# Designing a nanobody against IscA

The target is the Fe-S cluster assembly iron-binding protein IscA, from the Terrabacteria group.

Target sequence: MIEVTPDAKELFQSVEHPEGTVLRLDPVLDQETGQTQVGIAAGEPKADDQVIEHAGESLLHIAAPVSEALDGATINVVDTPEGPAIGIAPPETGPSENGPGGQG

Starting nanobody, numbered sequentially: QVQLQESGGGLVQAGGSLRLSCAASGYTSGIALMAWYRQAPGKEREFVAAIYRRGRTNYADSVKGRFTISRDNAKNTVYLQMNSLKPEDTAVYYCAALALGEPFLRNYWGQGTQVTVSS

Folding the sequences together gives this model.
Amino acid sequence: MIEVTPDAKELFQSVEHPEGTVLRLDPVLDQETGQTQVGIAAGEPKADDQVIEHAGESLLHIAAPVSEALDGATINVVDTPEGPAIGIAPPETGPSENGPGGQG
Amino acid sequence: QVQLQESGGGLVQAGGSLRLSCAASGYTSGIALMAWYRQAPGKEREFVAAIYRRGRTNYADSVKGRFTISRDNAKNTVYLQMNSLKPEDTAVYYCAALALGEPFLRNYWGQGTQVTVSS
């Protein structure tokens, strides 16, 4: 099961997407490297998605292959030289050090 | 899909104030977060401040208390109010948006606006 930080939850609550769609974390082939990565897009929900909720609302659907491949990983929002991005941290001993809410 | 245009840069004396604007156009409803980054000569681009569509903000430690990011939801525009400016704030300031794109969530960037703080 994949964990999602408070900053990532806030980001997913902030994205408006077409009605009838959900935000989904899907596998995607990186054309430059040939490696499979993940991306977030609006799409149709699937029955075997892992669903991340906040306050009773669905925030993110995670495609089953991604959920299994990234079991125990943490999704966060990170700032990078290429801009703000979704970061996926492997399962390790120091999750959620950033805590709830961003640094204001 | 998303275009960003910065404005408001210029020359200002240390201790002064300047307000940057970033207007978003295109598919703006898919923008989750807008941010300001800056790049000084000879340095890597660094994070300055961010605002989520719902209003949550984050700031780099070096600007906390001096800079304020805000959003005008009706105009799809974010602002960076920069007070108590220092020569160290001299940089090209870039607007970025993390937004739904084709096919995936991605960054969009403006062209940048120069801020020069004289001592």
């Amino acid at each position: 099961m994949i964990e999602v930080t408070p900053d990532a939850k806030e980001l997913f609550q902030s994205v408006e997407h077409p009605e009838g769609t959900v935000l989904r974390l899907d596998p995607v082939l990186d054309q430059e490297t040939g490696q499979t990565q993940v991306g977030i897009a609006a799409g149709e929900p699937k029955a075997d998605d892992q669903v991340i909720e906040h306050a009773g609302e669905s925030l993110l659907h995670i495609a089953a292959p991604v959920s299994e491949a990234l079991d125990g990983a943490t999704i966060n929002v990170v700032d990078t030289p290429e801009g703000p991005a979704i970061g996926i941290a492997p399962p390790e001993t120091g999750p959620s050090e950033n805590g709830p809410g961003g640094q204001g | 899909q998303v275009q960003l245009q910065e404005s408001g840069g210029g020359l200002v004396q240390a201790g002064g104030s300047l307000r940057l604007s970033c207007a978003a156009s295109g598919y703006t409803s898919g923008i989750a977060l807008m941010a300001w980054y800056r790049q000084a000569p000879g340095k890597e681009r660094e994070f300055v401040a961010a605002i989520y569509r719902r209003g949550r903000t984050n700031y780099a430690d070096s600007v906390k208390g001096r800079f304020t990011i805000s959003r005008d939801n009706a105009k799809n525009t974010v602002y960076l109010q920069m007070n108590s400016l220092k020569p160290e704030d001299t940089a090209v300031y870039y607007c970025a948006a993390l937004a739904l794109g084709e096919p995936f969530l991605r960054n969009y960037w403006g062209q940048g606006t120069q801020v020069t703080v004289s001592s």

All structures and effects on binding here are computed predictions, not measurements.

## Mutant 1

We need a binder at least as good as the starting design. Does Y52R/T57S/L100Y clear that bar?

Prediction: No, it falls far short. Originally, binder Y52 rests against target E10 and L11, and binder L100 against target V15 and H17. The mutant has no reliable modelled pose, so contacts cannot explain the drop. The start remains our working design.

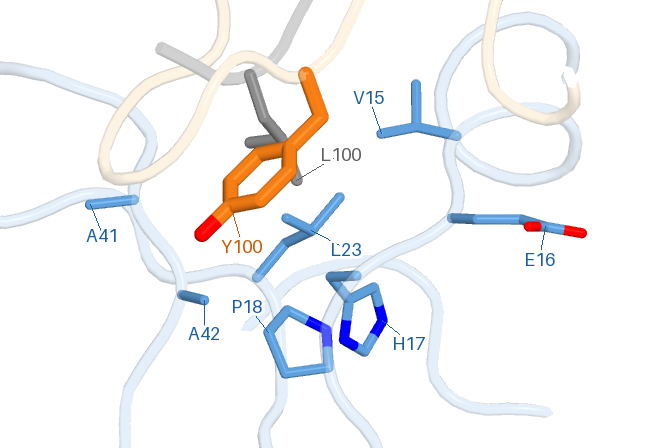
L100Y near target V15, H17 and L23, with the old side chain gray, the new one orange and target residues blue. Dashes in these pictures mark polar contacts in a single prediction; a bond that most other predictions lack is treated as absent in the text.

## Mutant 2

Does R53K/R54L/N58R make the nanobody less effective at binding?

Prediction: No, more effective. In CDR2, where N58 had no lasting contact, R58 forms a salt bridge with target D79. Binder L54 lies against target E10 and Q13, giving up a hydrogen bond to the latter, while binder K53 lacks its predecessor's salt bridge to target E16. The new charge pair and packing may outweigh those losses. All three swaps enter the working design.

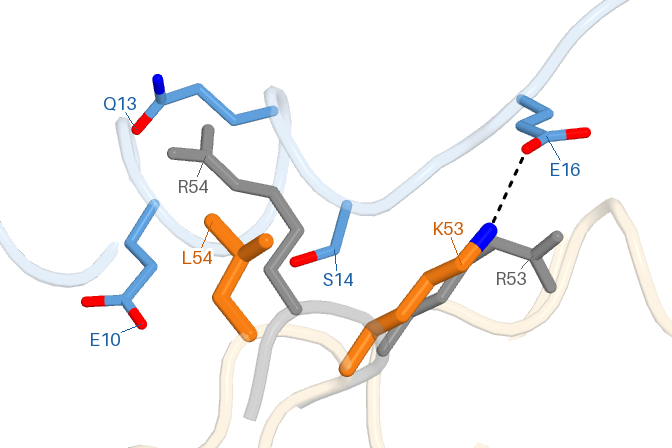
R54L and R53K beside target E10, Q13, S14 and E16.

## Mutant 3

How would S29E/L54G/F104P change the interaction with the target?

Prediction: It would weaken it. Binder F104 covers target V28, G39, I40 and A41, whereas proline only grazes the last two. Binder G54 has no side chain to replace leucine's contacts. Lost packing is a plausible cause, and the swaps are dropped.

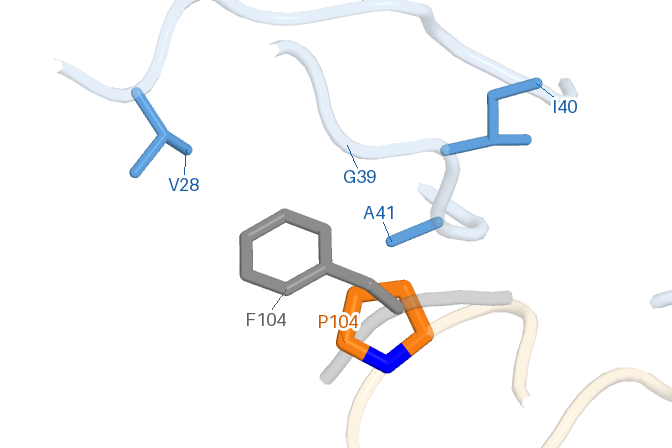
F104P beside target V28, G39, I40 and A41.

## Mutant 4

Does L54Y/L100V/N107L at least match the working design?

Prediction: No, it misses by a wide margin. No dependable pose emerges, but leucine's side chain cannot reproduce the hydrogen bond from binder N107 to the backbone of target P84, which may contribute. The working design stands.

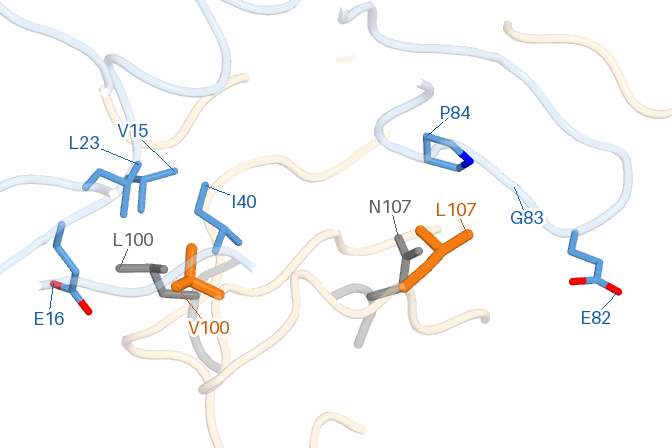
L100V and N107L with target V15, L23, I40, G83 and P84.

## Mutant 5

Does A32N/R56G/P103Y render the binder less effective?

Prediction: No, far more effective. In CDR3, P103 only brushed the target; Y103 packs against target V28 and A41 and makes a backbone-to-backbone hydrogen bond with target I40. Unlike proline, tyrosine has a backbone NH, which may help it pair with this strand.

Binder N32 hydrogen-bonds to target S14, and G56 trades arginine's salt bridges with target D7 and E10 for a backbone hydrogen bond to E10. No single swap can claim the gain, and all three are carried forward.

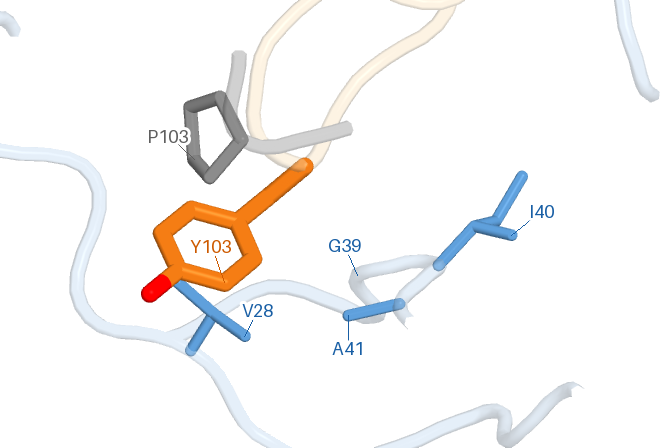
P103Y beside target V28, G39, I40 and A41.

## Mutant 6

What would Y52R/F104L/L105T do to the interaction?

Prediction: It would weaken it greatly. Binder L104 loses phenylalanine's broad contact with the target's strands, and T105 lets go of target L11, I40 and I86. Binder R52 gains salt bridges to target D7 and E10, but binder R58 loses its own to D7. The new charge pairs apparently cannot repay these losses, and we keep the working design.

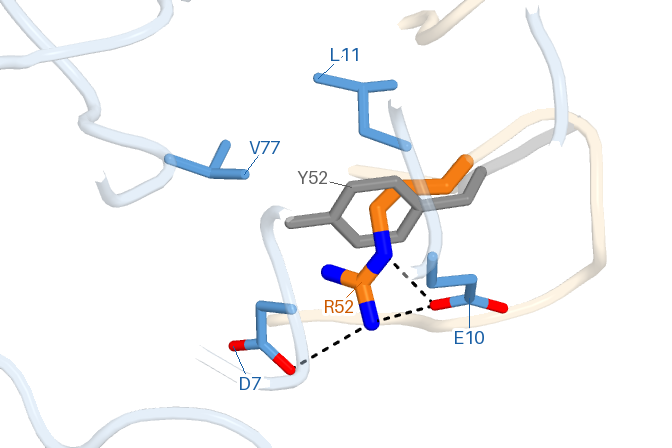
Y52R among target D7, E10, L11 and V77.

## Mutant 7

Is K53L/G55N/G56R at least as good as the working design?

Prediction: No, it is far worse, and is set aside. In the working design, K53 now pairs with target E16, and the backbones of G55 and G56 hydrogen-bond to target E10. Removing that charge and both flexible glycines could disrupt CDR2, though there is no trustworthy pose to confirm it.

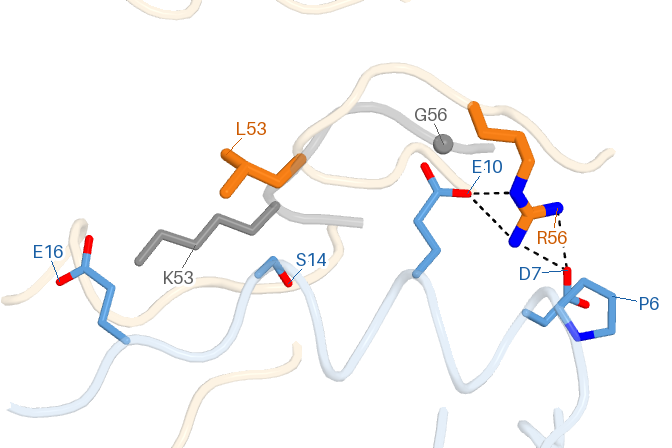
G56R and K53L near target D7, E10, S14 and E16.

## Mutant 8

Does N32L/L54R/Y103P leave the nanobody less able to bind?

Prediction: Yes, much less. With proline back at binder position 103, the packing against target V28 and A41 and the backbone bond to I40 disappear. Binder L32 exchanges a hydrogen bond for nonpolar contact with target L11 and V15, and R54 no longer packs against target E10. The lost strand pairing is a likely contributor. Nothing is kept.

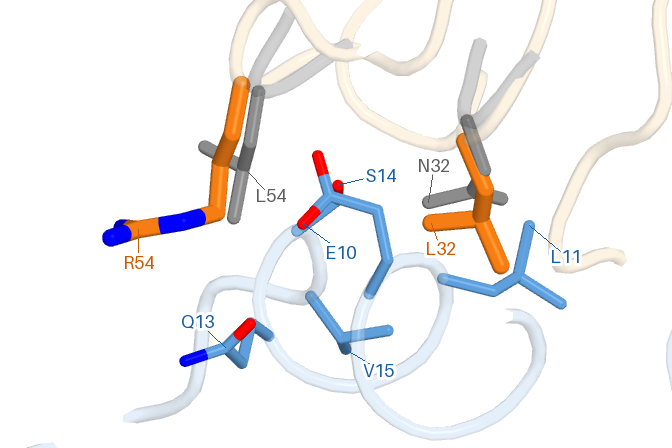
L54R and N32L beside target E10, L11, Q13, S14 and V15.

## Mutant 9

How would L33R/K53D/L105I affect binding?

Prediction: It would weaken it sharply, so the working design stays. Without a credible pose we can only infer why: binder D53 could repel target E16, and R33 puts a charge where leucine met target P84. The subtler L105I cannot be judged separately.

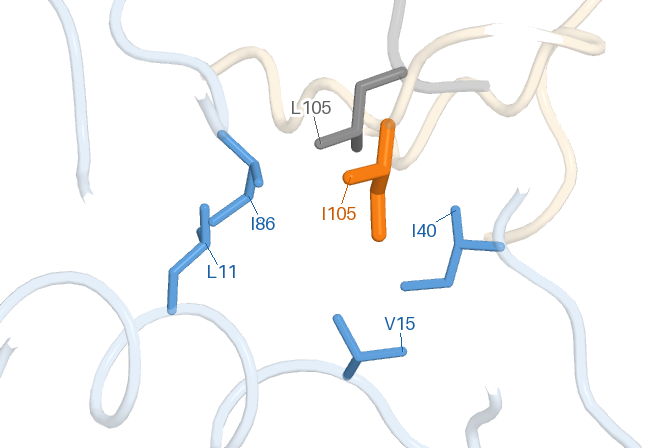
L105I among target L11, V15, I40 and I86.

## Mutant 10

Does N32S/L33F/L54R meet the standard of the working design?

Prediction: No, it falls far below and is discarded. The swaps alter binder residues that touch target P84 and the helix at E10, Q13 and S14. The modelled complex is too uncertain to show which change matters.

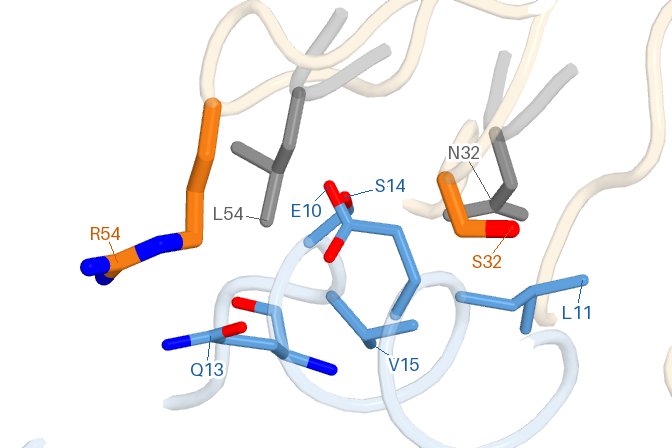
L54R and N32S near target E10, L11, Q13, S14 and V15.

## Mutant 11

Does G56R/R58N/Y103G make binding less effective?

Prediction: Yes, far less. Asparagine cannot keep binder R58's salt bridges to target D7 and D79, and glycine has no ring to lay against target V28 and A41. Either loss could matter, but the mutant's placement is unresolved. We retain the working design.

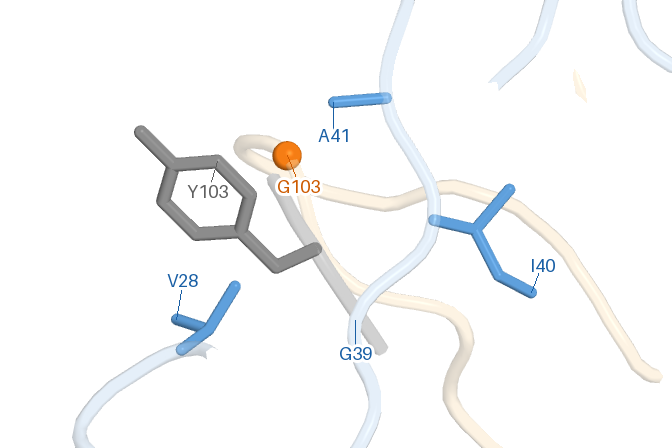
Y103G, overlaid on the working design's pose, with target V28, G39, I40 and A41.

## Mutant 12

How would L33S/L100W/L105N alter the interaction?

Prediction: It would weaken it severely, and the swaps are left behind. Polar side chains replace binder leucines that touch target P84, L11, I40 and I86, while tryptophan adds bulk near I40. A poor match to this nonpolar surface is plausible, though no firm pose supports it.

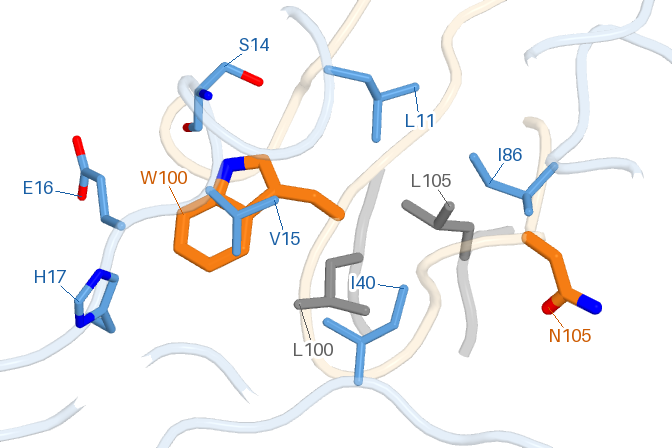
L100W and L105N, overlaid on the working design's pose, near target L11, V15, I40 and I86.

## Mutant 13

Can Y52L/L54H/R58N equal or beat the working design?

Prediction: No, it trails far behind. Binder Y52 hydrogen-bonds to target D7 and packs against E10, L11 and V77, a double role leucine cannot fill. Binder R58's charge goes too. With no convincing pose, these remain suspected causes. The working design is unchanged.

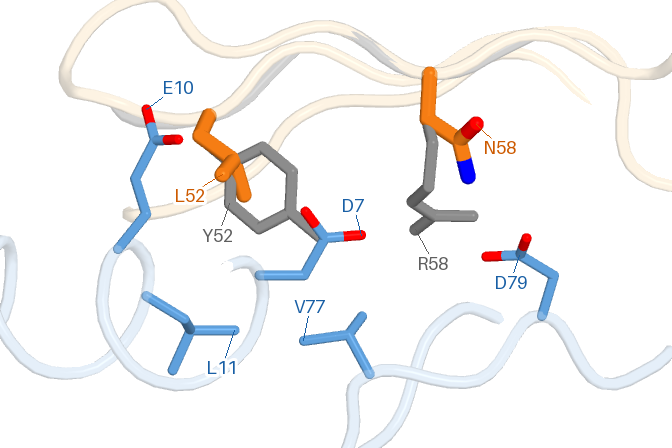
Y52L and R58N, overlaid on the working design's pose, with target D7, E10, L11, V77 and D79.

## Mutant 14

Does N32L/G56S/L105F render the nanobody less effective?

Prediction: No, about equally effective. Binder F105 keeps leucine's contacts with target L11, I40 and I86 and adds F12. Binder S56 preserves the backbone bond to target E10 and adds a side-chain one, while L32 trades its predecessor's hydrogen bond for packing against target L11, S14 and V15. The added contacts bring no clear predicted gain, so the working design stays.

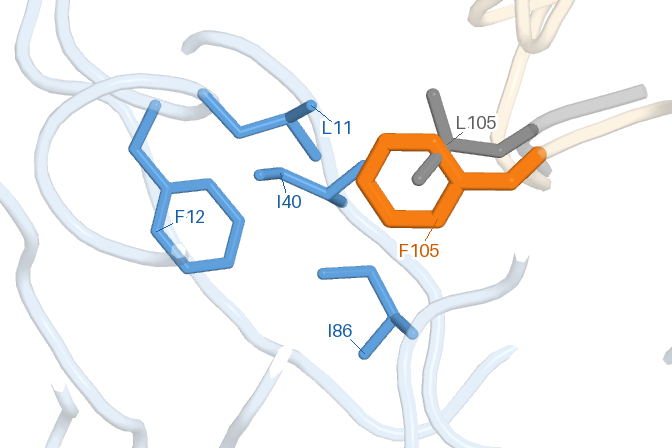
L105F among target L11, F12, I40 and I86.

## Mutant 15

What would G56Y/L98Y/N107I do to binding?

Prediction: It would weaken it greatly. The new tyrosines might crowd target E10 and P84, and isoleucine lacks the amide with which binder N107 bonds to the target backbone. No reliable pose is available to check this. None of the swaps is adopted.

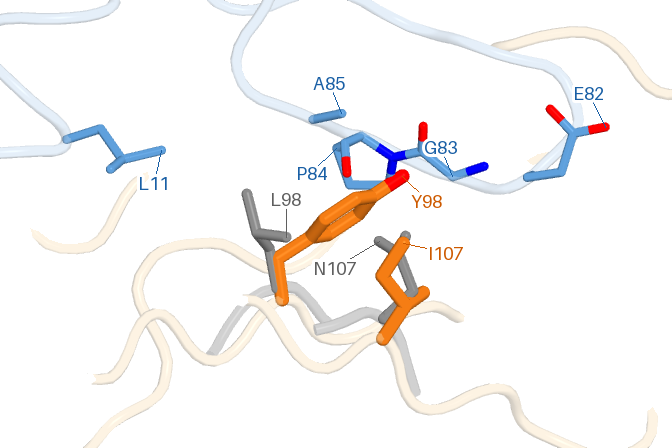
L98Y and N107I, overlaid on the working design's pose, near target L11, G83, P84 and A85.

## Mutant 16

We need to at least match the working design. Does N32E/L54D/F104V clear that bar?

Prediction: No, it falls far short. Two new acids could be repelled by target E10 and E16, and valine is probably too small to span target V28, D30, Q37 and G39 as binder F104 does. The pose is uncertain, so both explanations are tentative.

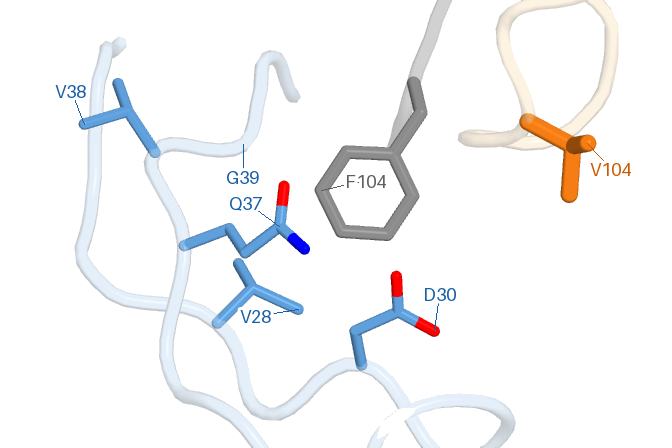
F104V, overlaid on the working design's pose, beside target V28, D30, Q37 and G39.

## What this target wants

The best design is mutant 5, which carries A32N/R53K/R54L/R56G/N58R/P103Y and is predicted to bind far better than the start.

Final sequence: QVQLQESGGGLVQAGGSLRLSCAASGYTSGINLMAWYRQAPGKEREFVAAIYKLGGTRYADSVKGRFTISRDNAKNTVYLQMNSLKPEDTAVYYCAALALGEYFLRNYWGQGTQVTVSS

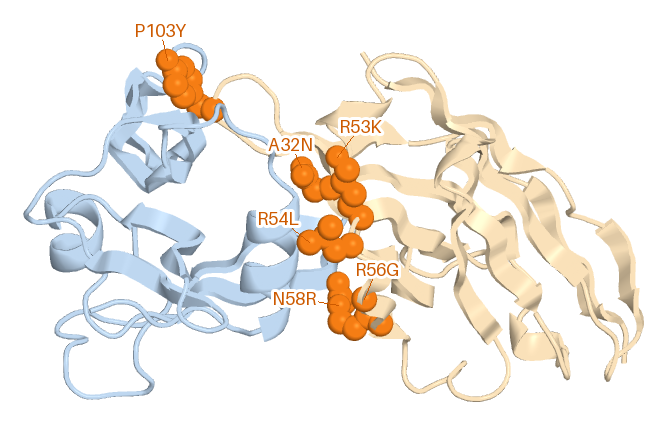
The final complex, with the target pale blue, the binder pale orange and side chains that differ from the start as orange spheres.

Along the target's strands, the predictions favor aromatic residues at binder positions 103 and 104, with backbone pairing to target I40. Binder position 105 suits leucine or phenylalanine, facing target L11, I40 and I86.

Around the target's helix, they favor binder Y52, L54, G55 and a small residue, glycine or serine, at 56. Positive charges at binder 53 and 58 meet target E16, D7 and D79, and binder 32 can accommodate asparagine or leucine. Binder L33, Y37, L98, N107 and W109 hold the target's E82–P84 loop.

The predictions argue against proline or small side chains at binder 103 and 104, polar ones at 33 and 105, bulk at 56, acids facing the helix, and loss of the N107 amide. Because every mutant combines swaps, each of these preferences is an inference.